An arginine at the start of a β-strand stood at the center of the site studied here on endonuclease NucS from Pseudomonadota. The target sequence may represent only one domain of the protein, and the binder was an antibody Fv. All structures and binding outcomes came from computational prediction, and none was tested experimentally.

Target: MQAALRLNIEQLEPGLCIIDEGKERSVDSGFIDITARDAQRRTVVIELKTGVAGQRAIAQILSYMGDVLIAEDSVDTRGILVAGDFDDKAIAASRVVPNLTLKKYKVEFSFETAE

Starting Fv: VH: QVQLQQSGAELAKPGASVNLSCKASGYTFTDYYMHWVKQRPGQGLEWIGYISPKTGRASYNQQFKDKATLTADKSSSTAYMQLSRLTYEDSSVYYCARDLDWAKLDNEDSDVWGTGTTVTVSS VL: DVLMTQIPLSLPVSLGDQASISCRSSQNDKNSNFEHFLEWYLQKPGQSPKLLIYKASNRFSGVPDRFSGSGSGTDFTLKISRVEAEDLGVYYCFQSYYKPPTFGSGTKLEIK

Predicted starting complex, target first:
């Protein structure tokens, strides 16, 4: 899932450019799935959750955004939380965080027999 | 009509401080980072640092961390650089430059530099 | 710091010549998007720098099509297919992928 998102990062937001060199970034509060810059060169923390994201996912990405600010690589941060869906509490929390965007993904599967 | 208006030439003595200004117009000041660049007479360009006018936070080239202080005033759309403890080596032209916007690079207003402020440090 | 080395430092030309300016980075980690943060600027005498090329190969708005950028990895080139008098000045490459952002040493394009 993460590898597909990395290959298609501009589908998430035009102008995004990954800057973590294909690896999750270690910060004090954990590992950031994807670190990028947007079209205005702001640092963007991107987290991918499979399935439904709730309050814990919001708290996690906020912690990562805070750690990036402390690392002095960034004078500003944005967050993009990507999930299959969001529960009502995640949506409510996001309304008071203007530098955080919630995005849903949709996946189409195709299957072929290995031989 | 996007412009960066820089303050006028400064003459200062060694050990003094100067405050350079860069007034932005024609765009939303808080949407873009502001960079500062030094150029000594007949020399190349040196990156000093940049500031987010939105957050007020700045990041510096280590060589300038104890020399330059970047601030921004949202209400006047003006970025500032203070140069402290001036020496003769601080005599240079100082540019402000707005950061690029990849979404708008087909627009000539996306590459915006000030005209520079000359600082001369002399006894 | 990432060192951006430009070759040549001075490039004397006749009007109408092709010019080629090289820029090499001292660092580019595997799987990086370094080239997305590589730019070329021209500083004409007495003027501020002006953007020519962004993302290593894209011409900025209003830049004549005689300017072209190319390269990948650590090696980048700016070409001018037919030099005109308005092209004279000092050319700088610039990287903003690694901290701190750094300018190249500059290449002065001048008449023979």
């Amino acid at each position: 899932m993460q590898a597909a998102l990395r290959l298609n990062i501009e589908q998430l937001e035009p102008g995004l450019c990954i800057i973590d060199e294909g690896k999750e970034r270690s910060v004090d509060s954990g590992f950031i799935d994807i670190t990028a810059r947007d079209a205005q060169r702001r640092t963007v923390v991107i987290e991918l959750k499979t399935g439904v994201a709730g309050q814990r996912a919001i708290a996690q990405i906020l912690s990562y955004m805070g750690d990036v600010l402390i690392a002095e690589d960034s004078v500003d941060t944005r967050g993009i939380l990507v999930a299959g869906d969001f529960d009502d509490k995640a949506i409510a929390a996001s309304r008071v965080v203007p530098n955080l965007t919630l995005k849903k993904y949709k996946v189409e599967f195709s299957f072929e027999t290995a031989e | 009509q996007v412009q960066l208006q820089q303050s006028g030439a400064e003459l200062a003595k060694p050990g003094a401080s100067v405050n350079l200004s860069c007034k932005a117009s024609g765009y939303t000041f808080t949407d873009y980072y502001m960079h500062w660049v030094k150029q000594r007479p007949g020399q190349g360009l040196e990156w000093i640092g940049y500031i987010s006018p939105k957050t007020g936070r700045a990041s510096y080239n280590q060589q300038f961390k104890d020399k330059a202080t970047l601030t921004a005033d949202k209400s006047s759309s003006t970025a500032y650089m203070q140069l402290s403890r001036l020496t003769y080596e601080d005599s240079s032209v100082y540019y402000c430059a707005r950061d690029l916007d990849w979404a708008k690079l087909d627009n000539e207003d996306s590459d915006v530099w000030g005209t520079g402020t000359t600082v001369t440090v002399s006894s | 710091d990432v060192l951006m080395t430009q070759i040549p430092l001075s490039l004397p030309v006749s009007l109408g010549d092709q010019a080629s300016i090289s820029c090499r980075s001292s660092q580019n980690d595997k799987n990086s998007n370094f080239e997305h943060f590589l730019e070329w600027y021209l500083q004409k005498p007495g003027q501020s720098p002006k953007l020519l090329i962004y993302k290593a190969s894209n011409r900025f708005s209003g830049v004549p099509d005689r300017f072209s950028g190319s390269g990948s990895g650590t090696d980048f080139t700016l070409k001018i297919s037919r030099v005109e008098a308005e092209d004279l000045g000092v050319y700088y490459c610039f990287q903003s992928y690694y901290k701190p952002p750094t300018f190249g040493s500059g290449t002065k394009l001048e008449i023979k």

Residues are numbered sequentially along each chain, not by an antibody scheme. H: and L: mark the binder's heavy and light chains, and unprefixed residues belong to the target.

In the starting model, the central arginine, R41, formed salt bridges with H:D99 and L:E39. On one side, H:Y33 and CDR-H2 gathered around V75. On the other, the light chain covered C17, I19 and R37. This design was the first lead, and each mutant was built from and compared with the current lead.

## Mutant 1

H:Y32→L/L:D29→S was predicted to be a much worse binder. In the lead, H:Y32 of CDR-H1 had grazed Q40, and L:D29 of CDR-L1 had lain against the similarly charged E21. The mutant could not be placed reliably on the target. Serine should have relieved the repulsion, so loss of the aromatic ring was the more plausible cause, although neither substitution was tested alone.

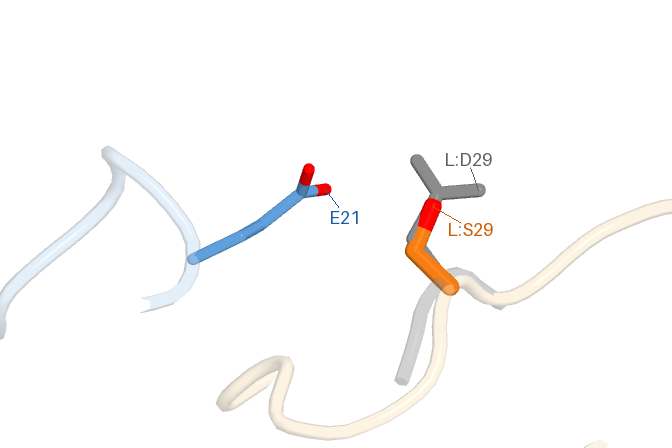
L:D29→S near E21, overlaid on the lead's pose, with the old side chain in gray, the new one in orange and target residues in blue. Throughout, dashed lines are the polar contacts of just the one model drawn; the discussion ignores those that don't recur across predictions.

## Mutant 2

The pair modeled next was H:Y50→G/H:D101→G, and it appeared to impair binding severely. H:Y50 of CDR-H2 had rested against V75, while H:D101 of CDR-H3 had only brushed A39 and Q40. No dependable binding mode emerged. The glycines may have uncovered the valine, loosened the loops, or both.

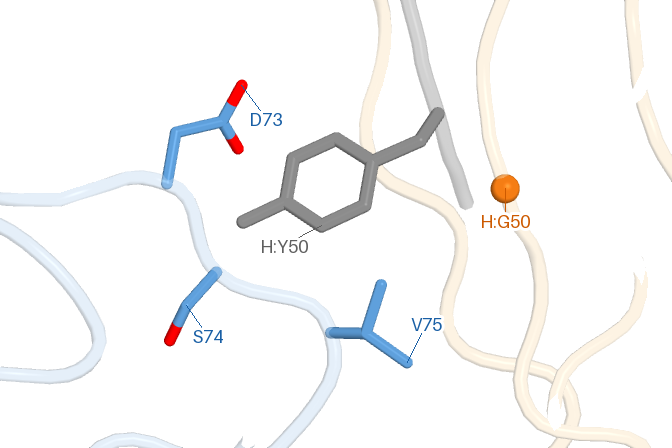
H:Y50→G with D73, S74 and V75.

## Mutant 3

With L:N33→R/L:S96→W, affinity was expected to fall. In CDR-L1, the arginine retained the hydrogen bond to the I18 backbone but leaned on I18 instead of C17. In CDR-L3, the tryptophan kept the backbone bond to R37 and exchanged serine's hydrogen bond to R41 for packing. The larger side chains may have fitted less well, but their effects could not be separated.

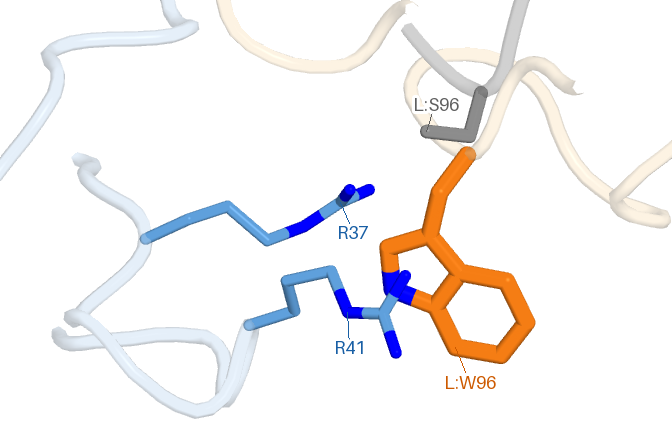
L:S96→W with R37 and R41.

## Mutant 4

H:D31→E was probably neutral for predicted binding. Both acids made only glancing contact with Q40 from CDR-H1, so the extra methylene apparently reached nothing useful. The substitution was not retained.

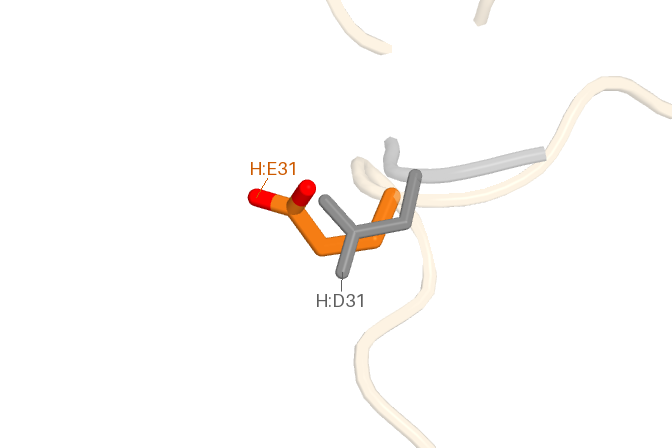
H:D31→E, with no target residue near enough to be drawn.

## Mutant 5

Modeling of H:Y32→G/H:S52→P/L:Y97→T indicated greatly weakened binding. H:Y32 had bordered Q40, and H:S52 had touched V75. L:Y97 of CDR-L3 had lain against I19 and hydrogen-bonded to its backbone, while its own backbone bonded to R37. The mutant's placement was uncertain. Threonine may have been too short to cover I19, and glycine and proline could each have distorted a heavy-chain loop.

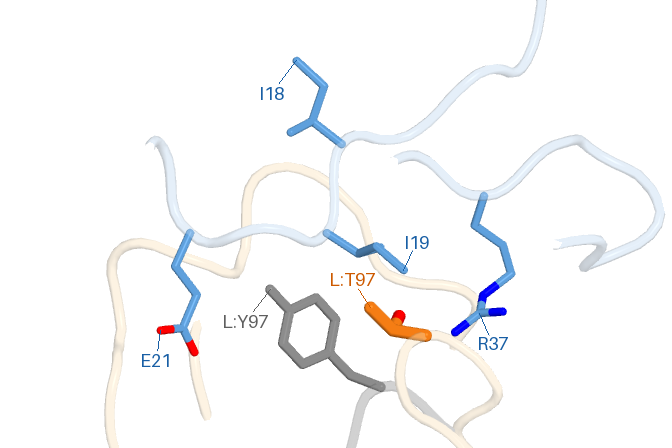
L:Y97→T with I18, I19, E21 and R37.

## Mutant 6

For a binder carrying H:Y33→R/L:E39→L, computed affinity dropped sharply. The H:Y33 ring in CDR-H1 had spanned R41, R42, V75 and D76, and L:E39 in CDR-L1 had paired with R41. No credible complex was obtained. Adding a positive charge beside the target's arginines while removing a negative one was probably unfavorable, as was losing the ring.

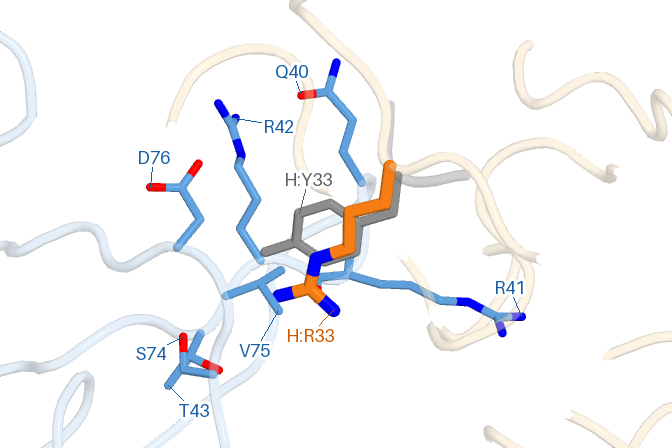
H:Y33→R overlaid on the lead's pose, with target residues including R41, R42, V75 and D76.

## Mutant 7

H:R57→Y/H:W102→E gave a much poorer predicted binder. H:R57 had extended from CDR-H2 across L69 and V75. H:W102 of CDR-H3 had sat against A39, joined to it by a backbone-to-backbone hydrogen bond. The mutant had no well-defined pose. Glutamate could in principle keep that bond, but it would put a charge where a broad aromatic surface had been. The share due to H:R57→Y was unknown.

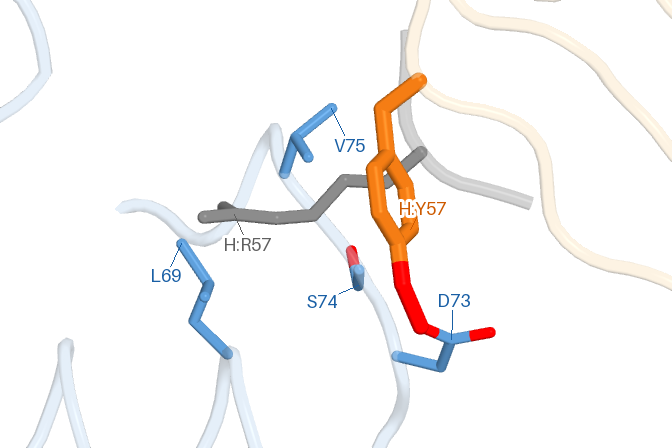
H:R57→Y with L69, D73, S74 and V75.

## Mutant 8

In this case H:Y33→F/H:S59→R/L:F37→Q was modeled, and binding appeared far weaker. H:Y33 had bridged the R41 and V75 regions, H:S59 of CDR-H2 had skimmed V75, and L:F37 of CDR-L1 had covered C17, I19 and R37. The new contacts could not be assigned with confidence. Polar glutamine seemed a poor match for that largely nonpolar patch, though the missing hydroxyl at H:33 or the bulk added at H:59 may also have mattered.

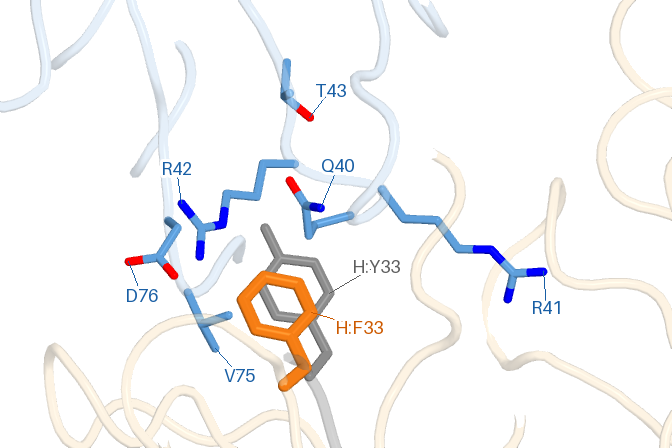
H:Y33→F with target residues including R41, R42, V75 and D76.

## Mutant 9

With L:S32→T in place, affinity was predicted to hold steady. Threonine, with its added methyl, made fuller contact with E21 from CDR-L1 than serine had, and H:D101 gained a hydrogen bond to Q40. These additions brought no clear benefit, and the lead was unchanged.

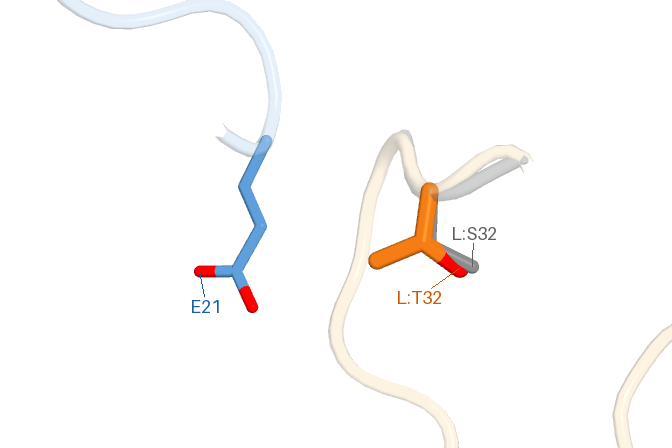
L:S32→T beside E21.

## Mutant 10

H:T55→K was a roughly neutral change in the predictions. The CDR-H2 threonine had hydrogen-bonded to the V75 backbone, whereas lysine lay along D76 and formed a salt bridge with it. L:K99 also gained a salt bridge and a hydrogen bond with D73, and L:S32 moved against E21. Exposed ion pairs often give little net gain over solvation, which may explain the result. The substitution was not kept.

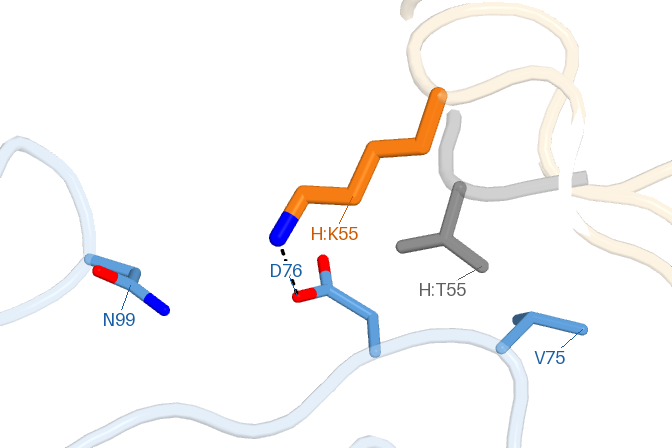
H:T55→K with V75, D76 and N99.

## Mutant 11

When H:R57→K/H:W102→F was modeled, it appeared to impair binding heavily. Despite the conserved charge and aromaticity, no reliable pose was found to preserve the contacts of H:57 with L69 and V75 or of H:102 with A39. Together with mutant 7, this suggested that at least one position required its particular side-chain shape. They were always changed together, so which one remained unresolved.

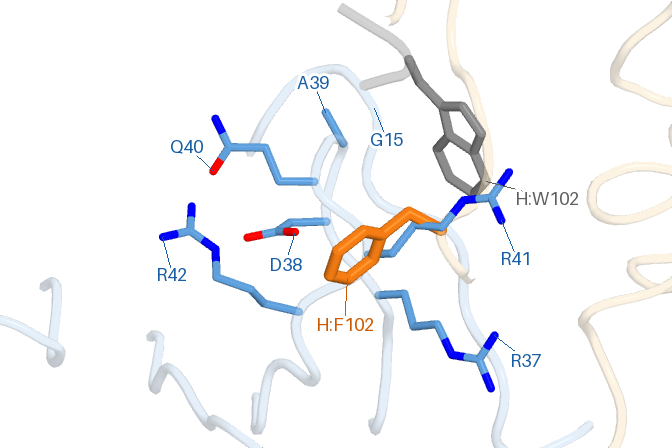
H:W102→F overlaid on the lead's pose, with target residues including G15, A39 and R41.

## Mutant 12

For the binder carrying H:D99→E, predicted affinity rose. The longer CDR-H3 acid kept the salt bridge to R41 and also reached Q40. H:D101 gained a hydrogen bond to Q40, H:S59 met S74, and L:K99 bonded to the D73 backbone, while L:D29 no longer pressed against E21. The extra length may have allowed a better fit in this background. This mutant became the current lead.

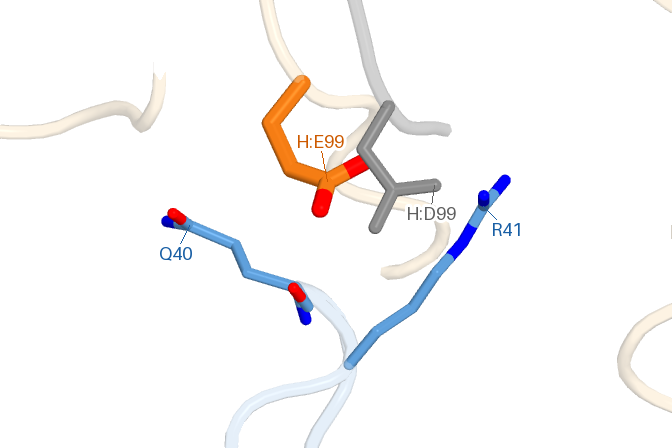
H:D99→E with Q40 and R41.

## Mutant 13

H:Y32→F/H:E99→D/H:D111→G was computed to be a far worse binder. In the lead, H:Y32 and H:E99 had both contacted Q40, and H:E99 had paired with R41. H:D111, near the base of CDR-H3, had made no consistent target contact. The mutant's pose was indeterminate. Aspartate at H:99 had already supported a complex and phenylalanine was a modest change, so the glycine may have destabilized the loop, although this was not isolated.

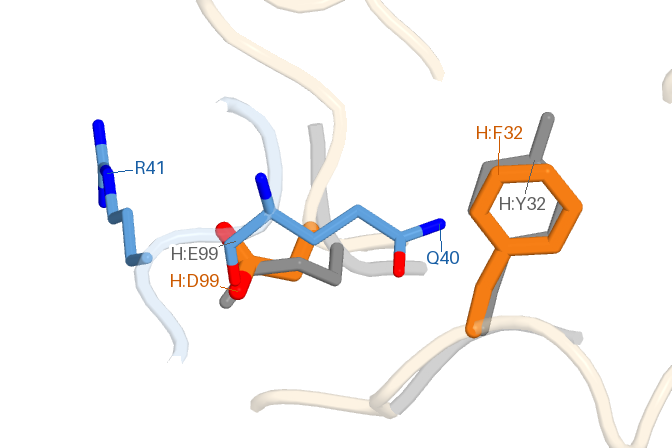
H:E99→D and H:Y32→F with Q40 and R41.

## Mutant 14

The substitution modeled here was H:D101→Q, and it appeared to weaken binding greatly. Glutamine still touched Q40 but lacked the aspartate's hydrogen bond to it, and both H:Y32 and H:E99 lost contact with Q40. The short acid may have helped organize the surrounding loop, which would also fit mutant 2. The contacts alone did not fully account for so large a decline.

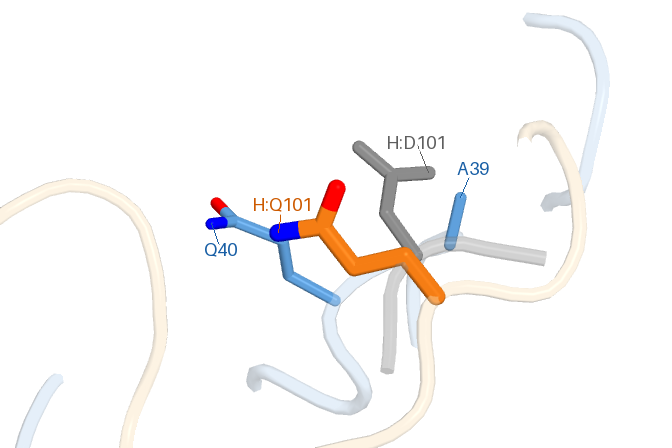
H:D101→Q with A39 and Q40.

## Mutant 15

With H:Y32→F/H:L100→Y, affinity was expected to increase. H:F32 maintained the contact with Q40. In CDR-H3, H:L100 had only grazed A39, Q40 and R41, whereas H:Y100 lay against R41 and hydrogen-bonded to it through its own backbone. Aromatic rings suit arginine's flat, charged group, making the tyrosine a plausible but unproven source of the gain.

The H:S59 contact with S74, the H:D101 hydrogen bond to Q40 and the L:E39 salt bridge to R41 were all lost, so none was indispensable here. Both substitutions were carried forward in the new lead.

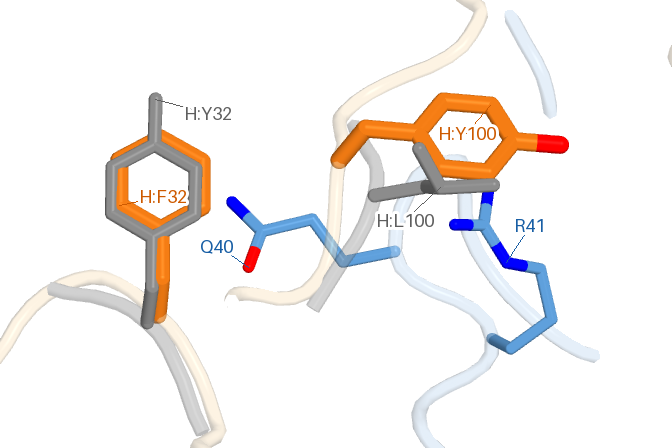
H:L100→Y and H:Y32→F with Q40 and R41.

## Mutant 16

H:E99→D/L:D29→S/L:P101→F was predicted to be a better binder. H:D99 kept the R41 salt bridge but withdrew from Q40. Serine at L:29 removed the like charge near E21, and neither it nor L:F101 in CDR-L3 contacted the target consistently. H:Y33 gained contact with R41, and H:T55 bonded to the V75 backbone. However, H:K54 approached the similarly charged R42, and hydrogen bonds were lost from H:S59 to the D73 backbone and from the L:S96 and L:Y97 backbones to R37.

Charge relief may have helped, but no substitution could be credited individually. Its presence in this mutant suggested that L:D29→S alone had not caused the decline in mutant 1. All three substitutions were retained.

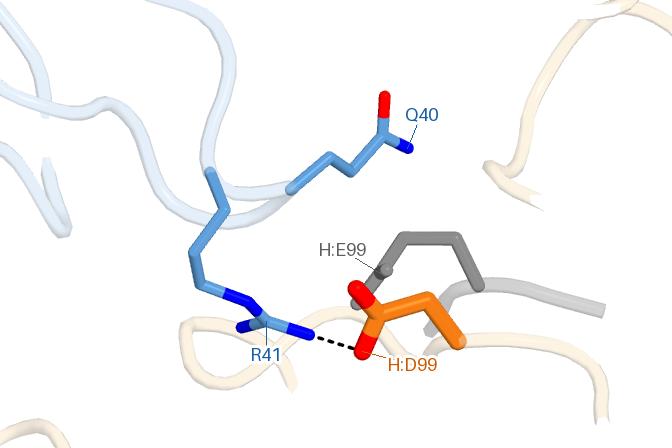
H:E99→D with Q40 and R41.

## Final design and site requirements

Mutant 16 was the best design overall, with a confidently modeled interface and much stronger predicted binding than the start. Its net substitutions were H:Y32→F/H:L100→Y/L:D29→S/L:P101→F, since H:99 had returned to aspartate.

Final Fv: VH: QVQLQQSGAELAKPGASVNLSCKASGYTFTDFYMHWVKQRPGQGLEWIGYISPKTGRASYNQQFKDKATLTADKSSSTAYMQLSRLTYEDSSVYYCARDYDWAKLDNEDSDVWGTGTTVTVSS VL: DVLMTQIPLSLPVSLGDQASISCRSSQNSKNSNFEHFLEWYLQKPGQSPKLLIYKASNRFSGVPDRFSGSGSGTDFTLKISRVEAEDLGVYYCFQSYYKPFTFGSGTKLEIK

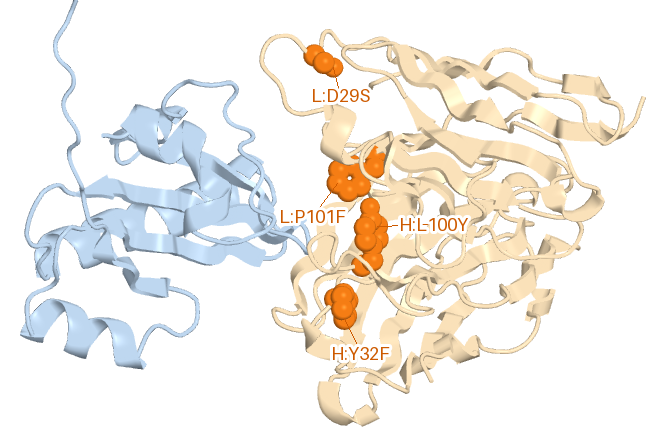
The final complex, with the target in pale blue, the binder in pale orange and side chains that differ from the start as orange spheres.

The predictions favored surrounding R41 with an acid at H:99 and aromatic rings at H:Y33, H:Y100, H:W102 and L:F37. Either acid served, depending on the background. Beside Q40, they favored aspartate at H:101, and every lead had an aromatic residue at H:32.

On one flank, the preferred designs enclosed V75 with H:Y33, H:Y50, the small H:S52 and the long H:R57. On the other, they covered C17 and I19 with L:F37 and L:Y97, supported by L:H36 and by the L:N33 hydrogen bond to the I18 backbone. An uncharged residue at L:29 suited the vicinity of E21, though its contribution was not isolated.

Peripheral changes at H:31, H:55 and L:32 offered little predicted benefit. Mostly on the evidence of combined substitutions, the predictions argued against shrinking the contacting aromatics or making them polar, placing glycine in the heavy-chain loops, enlarging L:33 and L:96 together, and adding positive charge beside R41.